The target, cyanophage baseplate Pam3 plug gp18 domain-containing protein, poses a mixed chemical problem. Its site is built largely from β-strands, where greasy side chains sit beside lysines, arginines and a glutamate. A binder has to cover the greasy parts without burying charge there, and still answer charges of both signs close by. The binder here is an antibody Fv. Everything below, structures and outcomes alike, comes from computation: none of these proteins was made or tested, and the effects on binding are predictions.

Target: MTLKIYEVPVKNIPNQSLSVVVGGIGFDIELNTRLNEELYLSLKANGKSILNNRICRDRTPLISVEYLNVGNVNLAFFDTQGKQNPHYQALGTRYKLIFVER

Starting design, heavy then light variable domain: VH: QVQLQESGPGLVKPSETLSLTCTVSGGSISDNYLSWIRQPPGKGLEWIGYIENPENTNYNPSLKSRVTISVDTAKNQFSLNLNSVTAADTAVYYCARDPDKEKGGARQLLNLLVWGQGTPVTVSS VL: DIVMTQSPLSLPVTPGEPASMSCRSSQSLEDYFFIIFLDWYLQKPGQSPQLLIYLDSNRVSGVSDRFSGSGSGTNFTLKISRVEAEDVGVYYCMQNYEGTLTFGPGTKVDIK

Co-folded model of the target and the binder:
């Protein structure tokens, strides 16, 4: 089975919402930066919430179990210049949001 | 079809700056990874760096102090500047670009899909 | 820095027979989701490099199914199930794991 890997463009701002289609599934993504500057992600798949405020760490899958209606899709942040956890000031540049589809 | 073509002087004197331009036709350079790679005569490939935009660049650590990659979106071009060249910088220089974006706003995670033809550069007195 | 090595550096082949070559990295290129950040390129004589395989085992559209990539951790293999004369050239592996790109030294494939 071939992996498909995609980058979803995100902005370098502390809080944002965006939508993307991966594997035929519409995802709604909410990124929020807390006062300690750690980044959190909330996710809906086809309108249904599947993640609420999950902490974002470098190369760490955000969906810890396979959910019904998301198929074989997962996502993570990827530091293109090292192994640091994502920070809002370099989102979309150094820190890329990637989706994996199996 | 996206096509890339390198251009610039084929001969550069030692200690001077090597300047090359890659012209992209049949496609855009906006929101793309735009890369430079070189190959010394009879040797292997060496990645120089990439740029997506002025705030997202990454360079080979061995060249970082001498390298600048820049984009001119108005001309659909991106450029390489390599300072203080020596004979060791003699090589064929290639530019390369990542794939077009997918429908739905995602793009594939691979950088060096489309390559230029390469342009030879000799550093000599 | 991730060091890439390739073996053999020179691989004489006979058309119609299988061929195999190896690539090694100084640290694991495997991450979450079992993604392997290892690509394979072919540079035919007098030509620019072309991408064959990305992320260990994914063939680029238009690349013959005679080519297959596999590997895990630090050891990677490119196989050609049946060599053709057009397969002559230098094969490079490349890592794209930590934001920098590093090519291996190449395996030169020539007809015996």
């Amino acid at each position: 089975m071939t992996l498909k890997i995609y980058e979803v463009p995100v902005k370098n701002i502390p809080n944002q919402s965006l939508s993307v289609v991966v594997g035929g599934i519409g995802f709604d993504i909410e990124l929020n930066t807390r006062l300690n500057e750690e980044l959190y992600l909330s996710l809906k798949a086809n309108g249904k919430s599947i993640l609420n405020n999950r902490i974002c760490r470098d190369r760490t899958p955000l969906i810890s179990v396979e959910y019904l209606n998301v198929g074989n899709v997962n996502l993570a942040f990827f530091d293109t210049q090292g192994k640091q956890n994502p920070h809002y000031q370099a989102l979309g540049t150094r820190y890329k949001l990637i989706f994996v589809e199996r | 079809q996206v096509q890339l073509q390198e251009s610039g002087p084929g001969l550069v004197k030692p200690s001077e700056t090597l300047s090359l331009t890659c012209t992209v036709s049949g496609g855009s350079i906006s929101d793309n990874y735009l890369s430079w790679i070189r190959q010394p005569p009879g040797k292997g490939l060496e990645w120089i760096g990439y740029i997506e935009n002025p705030e997202n660049t990454n360079y080979n650590p061995s060249l970082k102090s001498r390298v600048t990659i820049s984009v001119d979106t108005a001309k659909n071009q991106f450029s390489l500047n390599l300072n203080s060249v020596t004979a060791a910088d003699t090589a064929v220089y290639y530019c390369a670009r990542d794939p077009d974006k997918e429908k739905g706003g995602a793009r594939q995670l691979l950088n060096l899909l489309v390559w230029g033809q390469g342009t030879p550069v000799t550093v000599s007195s | 820095d991730i060091v890439m090595t390739q073996s053999p550096l020179s691989l004489p082949v006979t058309p119609g027979e299988p061929a195999s070559m190896s690539c090694r990295s100084s640290q694991s290129l495997e991450d979450y989701f079992f993604i392997i950040f290892l690509d394979w390129y072919l540079q035919k004589p007098g030509q620019s490099p072309q991408l064959l395989i990305y992320l260990d085992s994914n063939r680029v559209s238009g690349v013959s199914d005679r080519f297959s990539g596999s590997g895990s951790g630090t050891n990677f293999t490119l196989k050609i199930s049946r060599v053709e004369a057009e397969d002559v050239g230098v094969y490079y592996c490349m890592q794209n794991y930590e934001g920098t790109l590093t090519f291996g030294p190449g395996t030169k494939v020539d007809i015996k």

HC and LC mark the binder's heavy and light chains; residues without a prefix belong to the target. Numbering runs sequentially along each chain, so it is not a standard antibody scheme.

In the starting model, HC E52 formed a salt bridge with K96, and HC R107 formed one with E7. HC L109 packed on I5 and I98. On the light chain, the first CDR covered the greasy surface: LC F33 lay over P61, L75, A76 and V100, LC I35 met L3 and I5, and LC F37 met F78.

## Trial 1: LC Y32K/I35V

Both swaps were in the first light-chain CDR. LC Y32 packed on R59 and P61, and LC I35 on L3 and I5.

Predicted affinity was about the same, so the best design so far stayed as it was. K32 kept P61 but lost R59, while V35 shifted to V100. The backbone of LC F34 gained an H-bond to R102. Valine is smaller than isoleucine but just as greasy, which may be why the change at 35 was tolerated.

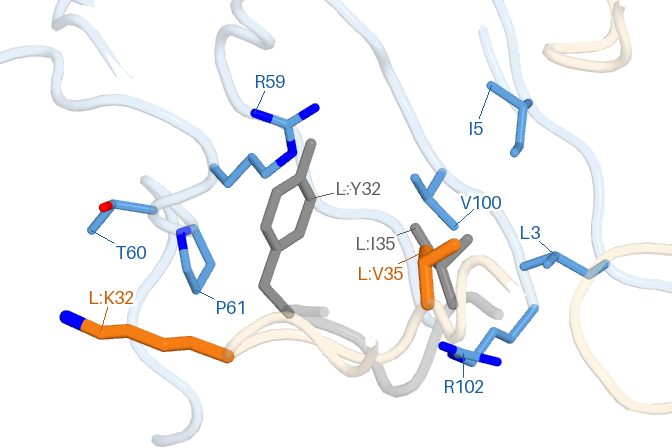
LC Y32K/I35V, with the old side chains in gray, the new ones in orange and target residues including R59, P61 and V100 in blue. Dashes in these pictures mark polar contacts in a single prediction; the description keeps to bonds found in a majority of the models.

## Trial 2: HC N58T with LC N96Y

HC N58, in the second heavy-chain CDR, had only slight contact with T80 and Q81. LC N96, in the third light-chain CDR, had no lasting contact with the target.

Predicted affinity was lower, and neither swap was kept. The model did not place either new side chain with confidence, so the contacts offer no explanation.

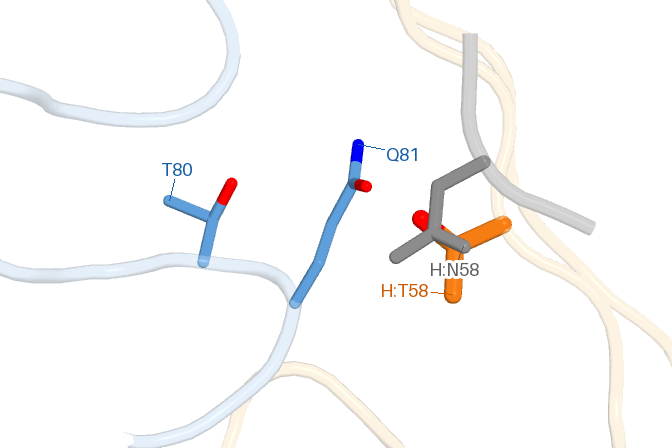
HC N58T near the target's T80 and Q81.

## Trial 3: HC E102N/L109D

Both positions lie in the third heavy-chain CDR. HC E102 packed on Y6. HC L109 packed on I5 and I98, and its backbone paired with that of I5.

Predicted affinity was lower, and the best design so far was unchanged. The new side chains could not be placed reliably. A likely reason is that D109 put a negative charge where leucine had met two greasy residues, though the E102N swap may have contributed.

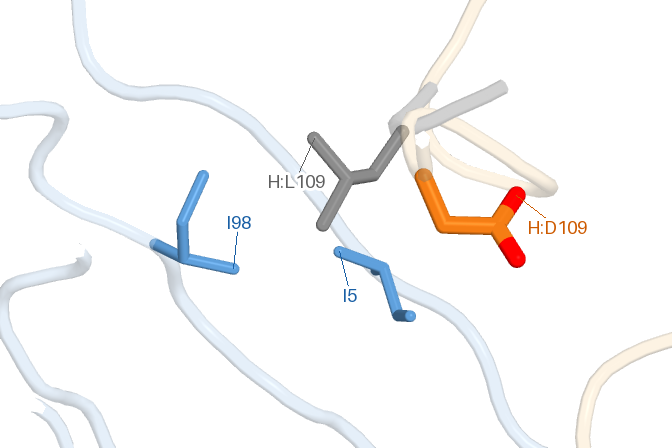
HC L109D beside the target's I5 and I98.

## Trial 4: LC F37W

This single swap was in the first light-chain CDR, where LC F37 packed on F78.

Predicted affinity was higher, and W37 was carried forward. It kept F78 and added I5, while LC N58 came to pack on L3. The larger aromatic ring probably covered more of the greasy surface.

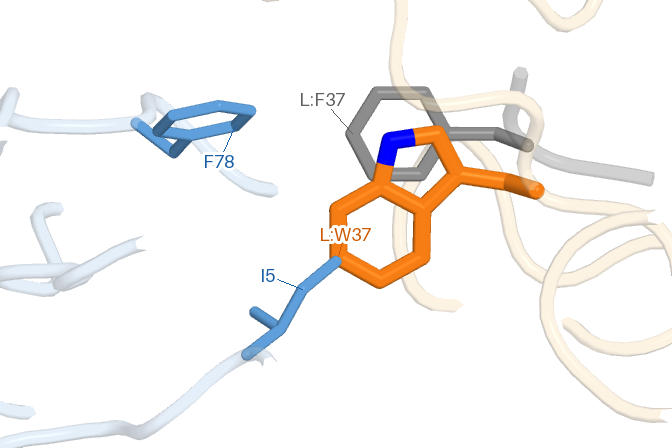
LC F37W against the target's I5 and F78.

## Trial 5: HC Q108L with LC Y32R/F33L/I35V

Four swaps were made together. HC Q108 packed on Y6 and LC Y32 on R59. LC F33 covered P61, N74, L75, A76 and V100, with a backbone H-bond to R102. LC I35 packed on I5 and V100.

Predicted affinity was higher, and all four swaps joined the best design so far. L108 touched K4 as well as Y6. R32 formed an H-bond to T60 and packed on P61. L33 kept its predecessor's contacts and added F78, and V35 kept I5 and V100. Greasy side chains at LC 33 and 35 suit this greasy patch, but the trial cannot say which swap mattered most.

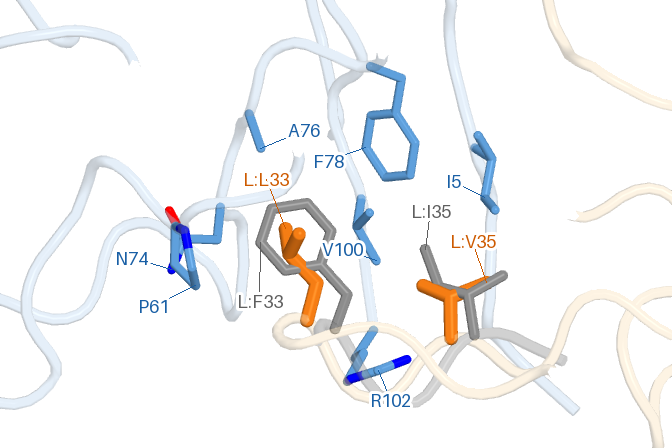
LC F33L and I35V over target residues including P61, A76, F78 and V100.

## Trial 6: HC N58D/A106Y

HC N58 still had only slight contact with T80 and Q81. HC A106, in the third heavy-chain CDR, packed on Y6.

Predicted affinity was lower, and both swaps were dropped. D58 stayed near Q81 alone, and Y106 made weaker contact with Y6 than the small alanine had. HC E52 also moved away from E7, which has the same charge. Tyrosine may simply have been too bulky at 106, but the two swaps were not separated.

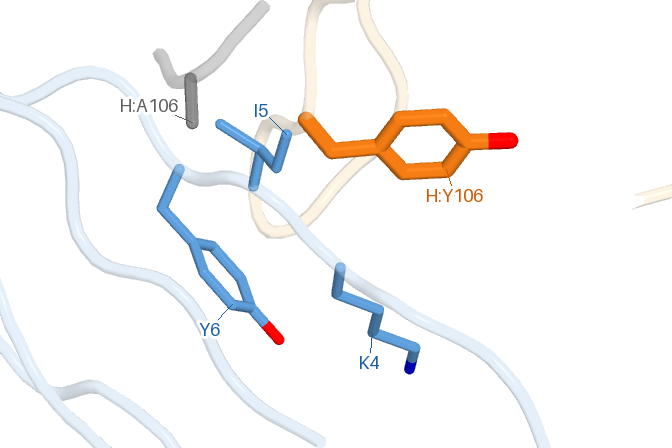
HC A106Y near the target's K4, I5 and Y6, with the old binder laid onto the new pose.

## Trial 7: LC D31N/L33I

These two swaps were again in the first light-chain CDR. LC D31 packed on F78. LC L33 covered P61, N74, L75, A76, F78 and V100, and its backbone held R102.

Predicted affinity was much lower, and the best design so far stood. N31 left F78 and only came near R59. I33 kept P61, A76, V100 and the backbone H-bond, and gained I98, but lost N74, L75 and F78. Isoleucine is as greasy as leucine but branches differently, so shape may have mattered; the share due to D31N is unknown.

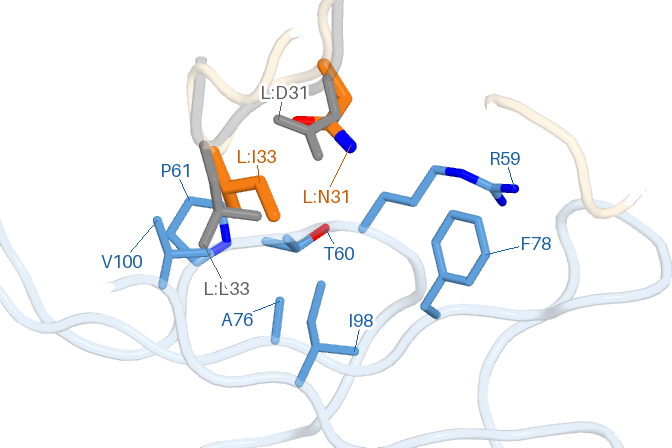
LC L33I and D31N near target residues including R59, A76, F78 and I98.

## Trial 8: HC P54K

HC P54, in the second heavy-chain CDR, had no lasting contact with the target.

Predicted affinity was higher, and K54 was carried forward. It made no lasting contact either, so the gain has no explanation in the modelled interface.

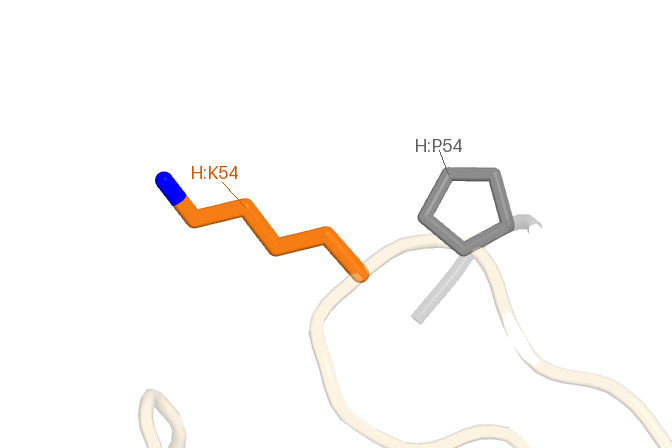
HC P54K, with the old binder laid onto the new pose and no target residue close enough to draw.

## Trial 9: HC T57K/D98E

HC T57, in the second heavy-chain CDR, had slight contact with Q81. HC D98, in the third, had no lasting contact.

Predicted affinity was lower, and neither swap was kept. Yet the backbone of K57 formed an H-bond to Q81, and HC E55 came to pack on T93. E98 still touched nothing. The contacts do not account for the drop.

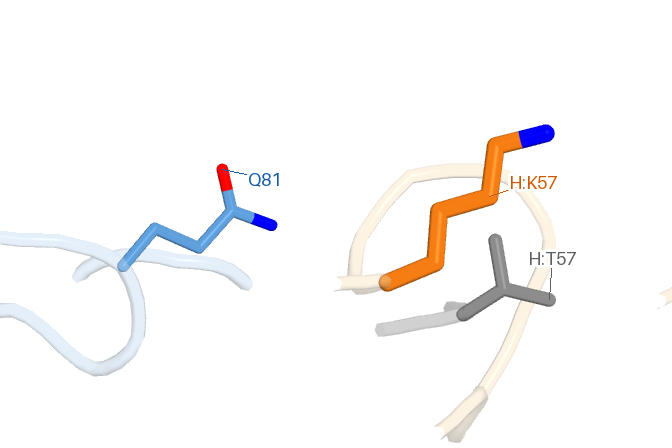
HC T57K beside the target's Q81.

## Trial 10: LC Y97L

LC Y97, in the third light-chain CDR, packed on R59 and formed a backbone H-bond to it.

Predicted affinity was essentially unchanged, and Y97 stayed. L97 kept the backbone H-bond but lost the side-chain packing. That H-bond does not depend on the side chain, which may explain why the swap cost so little.

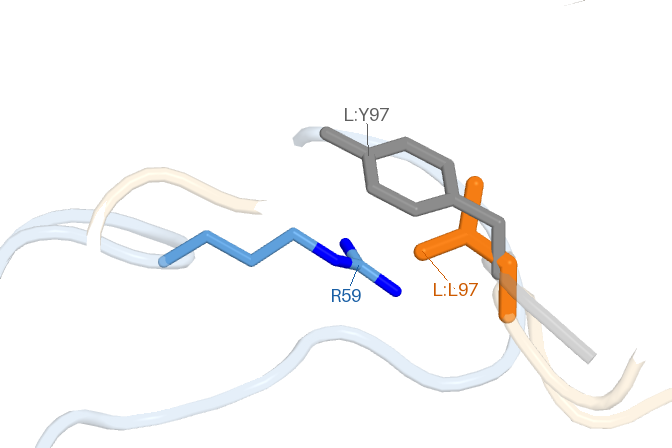
LC Y97L at the target's R59.

## Trial 11: HC L109W with LC R32T

HC L109 packed on I5. LC R32 formed an H-bond to T60 and packed on P61.

Predicted affinity was much lower, and both swaps were rejected. W109 touched I5, K96 and I98, and its backbone paired with that of I5. T32 kept P61 and formed an H-bond to the backbone of R59, but lost T60. The wider contact at 109 makes the drop hard to explain; tryptophan's extra bulk is one possible cost, and the loss of arginine another.

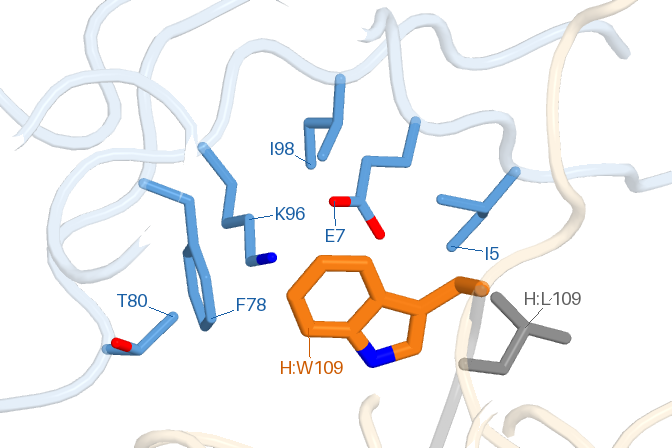
HC L109W among target residues including I5, K96 and I98.

## Trial 12: HC E52N with LC Y97S

HC E52 formed a salt bridge with K96, although it also sat near the like-charged E7. LC Y97 packed on R59 and held it through the backbone.

Predicted affinity was lower, and the best design so far was kept. N52 had no lasting contact, though HC Y33 now packed on K96. S97 kept only the backbone H-bond. Losing the salt bridge is the likelier cause, since Y97L had also given up the packing on R59 at little cost, but the pair was not split.

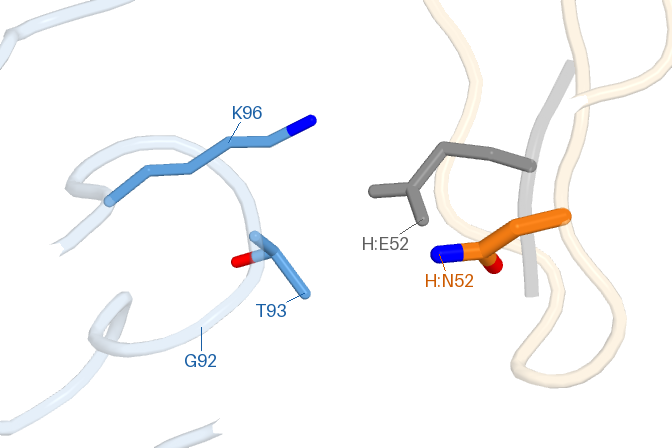
HC E52N near the target's G92, T93 and K96.

## Trial 13: HC N53R with LC V60A

HC N53, in the second heavy-chain CDR, and LC V60, in the second light-chain CDR, both lacked lasting contact with the target.

Predicted affinity was higher, and both swaps were carried forward. R53 formed a salt bridge with E7, packed on G92 and formed an H-bond to its backbone, despite lying near the like-charged K96. A60 still touched nothing. The new salt bridge probably explains the gain, although V60A came with it.

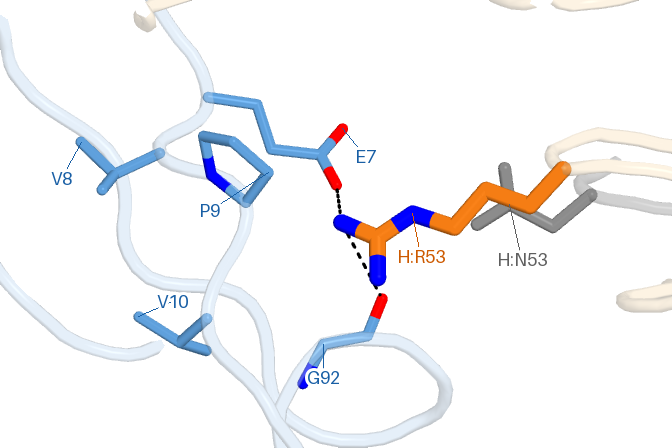
HC N53R reaching target residues including E7 and G92.

## Trial 14: LC R32I/L33Q/F34W/L55Y

Three swaps were in the first light-chain CDR and one in the second. R32 held T60 and P61, while L33 covered the greasy patch from P61 to V100. The backbones of L33 and F34 both formed H-bonds to R102. L55 packed on L3 and I5.

Predicted affinity was much lower, and all four swaps were dropped. I32 lost its contacts, and Q33 was left with a slight touch on R102. W34 took over P61, N74, A76 and V100, and Y55 kept L3 and I5. HC R53 gained an H-bond to the backbone of V10, and LC N58 one to that of L3, but LC D31 lost F78. Polar glutamine in place of leucine may have hurt, though four swaps together leave this uncertain.

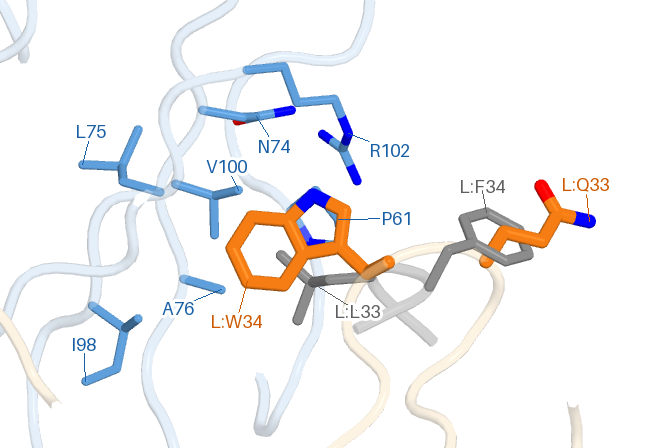
LC L33Q and F34W near target residues including P61, A76, V100 and R102, with the old binder laid onto the new pose.

## Trial 15: LC L101Y

LC L101, in the third light-chain CDR, had no lasting contact with the target.

Predicted affinity was about the same, so L101 stayed. Y101 touched nothing either. Elsewhere, LC N58 gained an H-bond to the backbone of L3 while LC Y97 lost its packing on R59. A residue away from the interface would be expected to matter little.

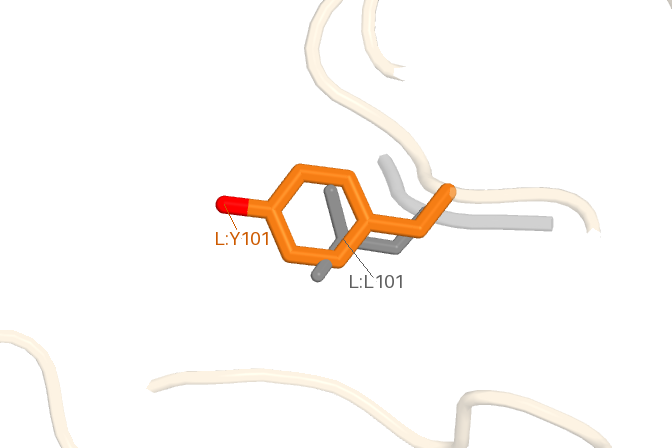
LC L101Y, with no target residue close enough to draw.

## The best design overall

The best design overall was the one reached in trial 13. It carried HC N53R/P54K/Q108L and LC Y32R/F33L/I35V/F37W/V60A. Its predicted affinity was much higher than that of the starting design, and its modelled interface is moderately confident.

Final design: VH: QVQLQESGPGLVKPSETLSLTCTVSGGSISDNYLSWIRQPPGKGLEWIGYIERKENTNYNPSLKSRVTISVDTAKNQFSLNLNSVTAADTAVYYCARDPDKEKGGARLLLNLLVWGQGTPVTVSS VL: DIVMTQSPLSLPVTPGEPASMSCRSSQSLEDRLFVIWLDWYLQKPGQSPQLLIYLDSNRASGVSDRFSGSGSGTNFTLKISRVEAEDVGVYYCMQNYEGTLTFGPGTKVDIK

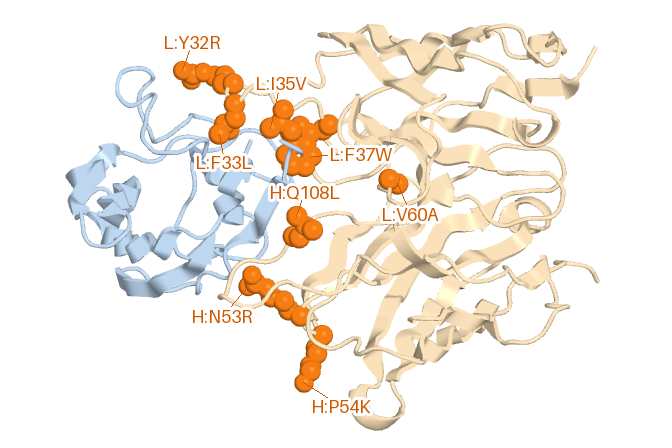
The whole final complex, with the target in pale blue, the binder in pale orange and the side chains that differ from the start as orange spheres.

## What this target wants from a binder

The predictions favor a greasy first light-chain CDR over I5, L75, A76, F78 and V100. Tryptophan at LC 37 has the clearest support, because it was tried alone. Leucine is favored at LC 33: isoleucine and glutamine both came with much lower predicted affinity, though never alone. Valine serves at LC 35. Arginine at LC 32 was part of a gain, and threonine and isoleucine there were part of losses.

On the heavy chain, the predictions favor matching charge with charge: glutamate at 52 for K96, and arginine at 53 for E7. HC R107 also bridges E7 but was never varied. A mid-sized greasy residue suits HC 109, since both aspartate and tryptophan came with losses. HC 106 seems to want something small, and leucine at HC 108 fits beside Y6.

Best avoided are a negative charge against I5 and I98, polar groups over the greasy patch, and extra bulk at HC 106 or 109. LC 97 is more forgiving, since its main link to R59 runs through the backbone. The benefit of lysine at HC 54 was predicted for that swap alone, but its cause remains unknown.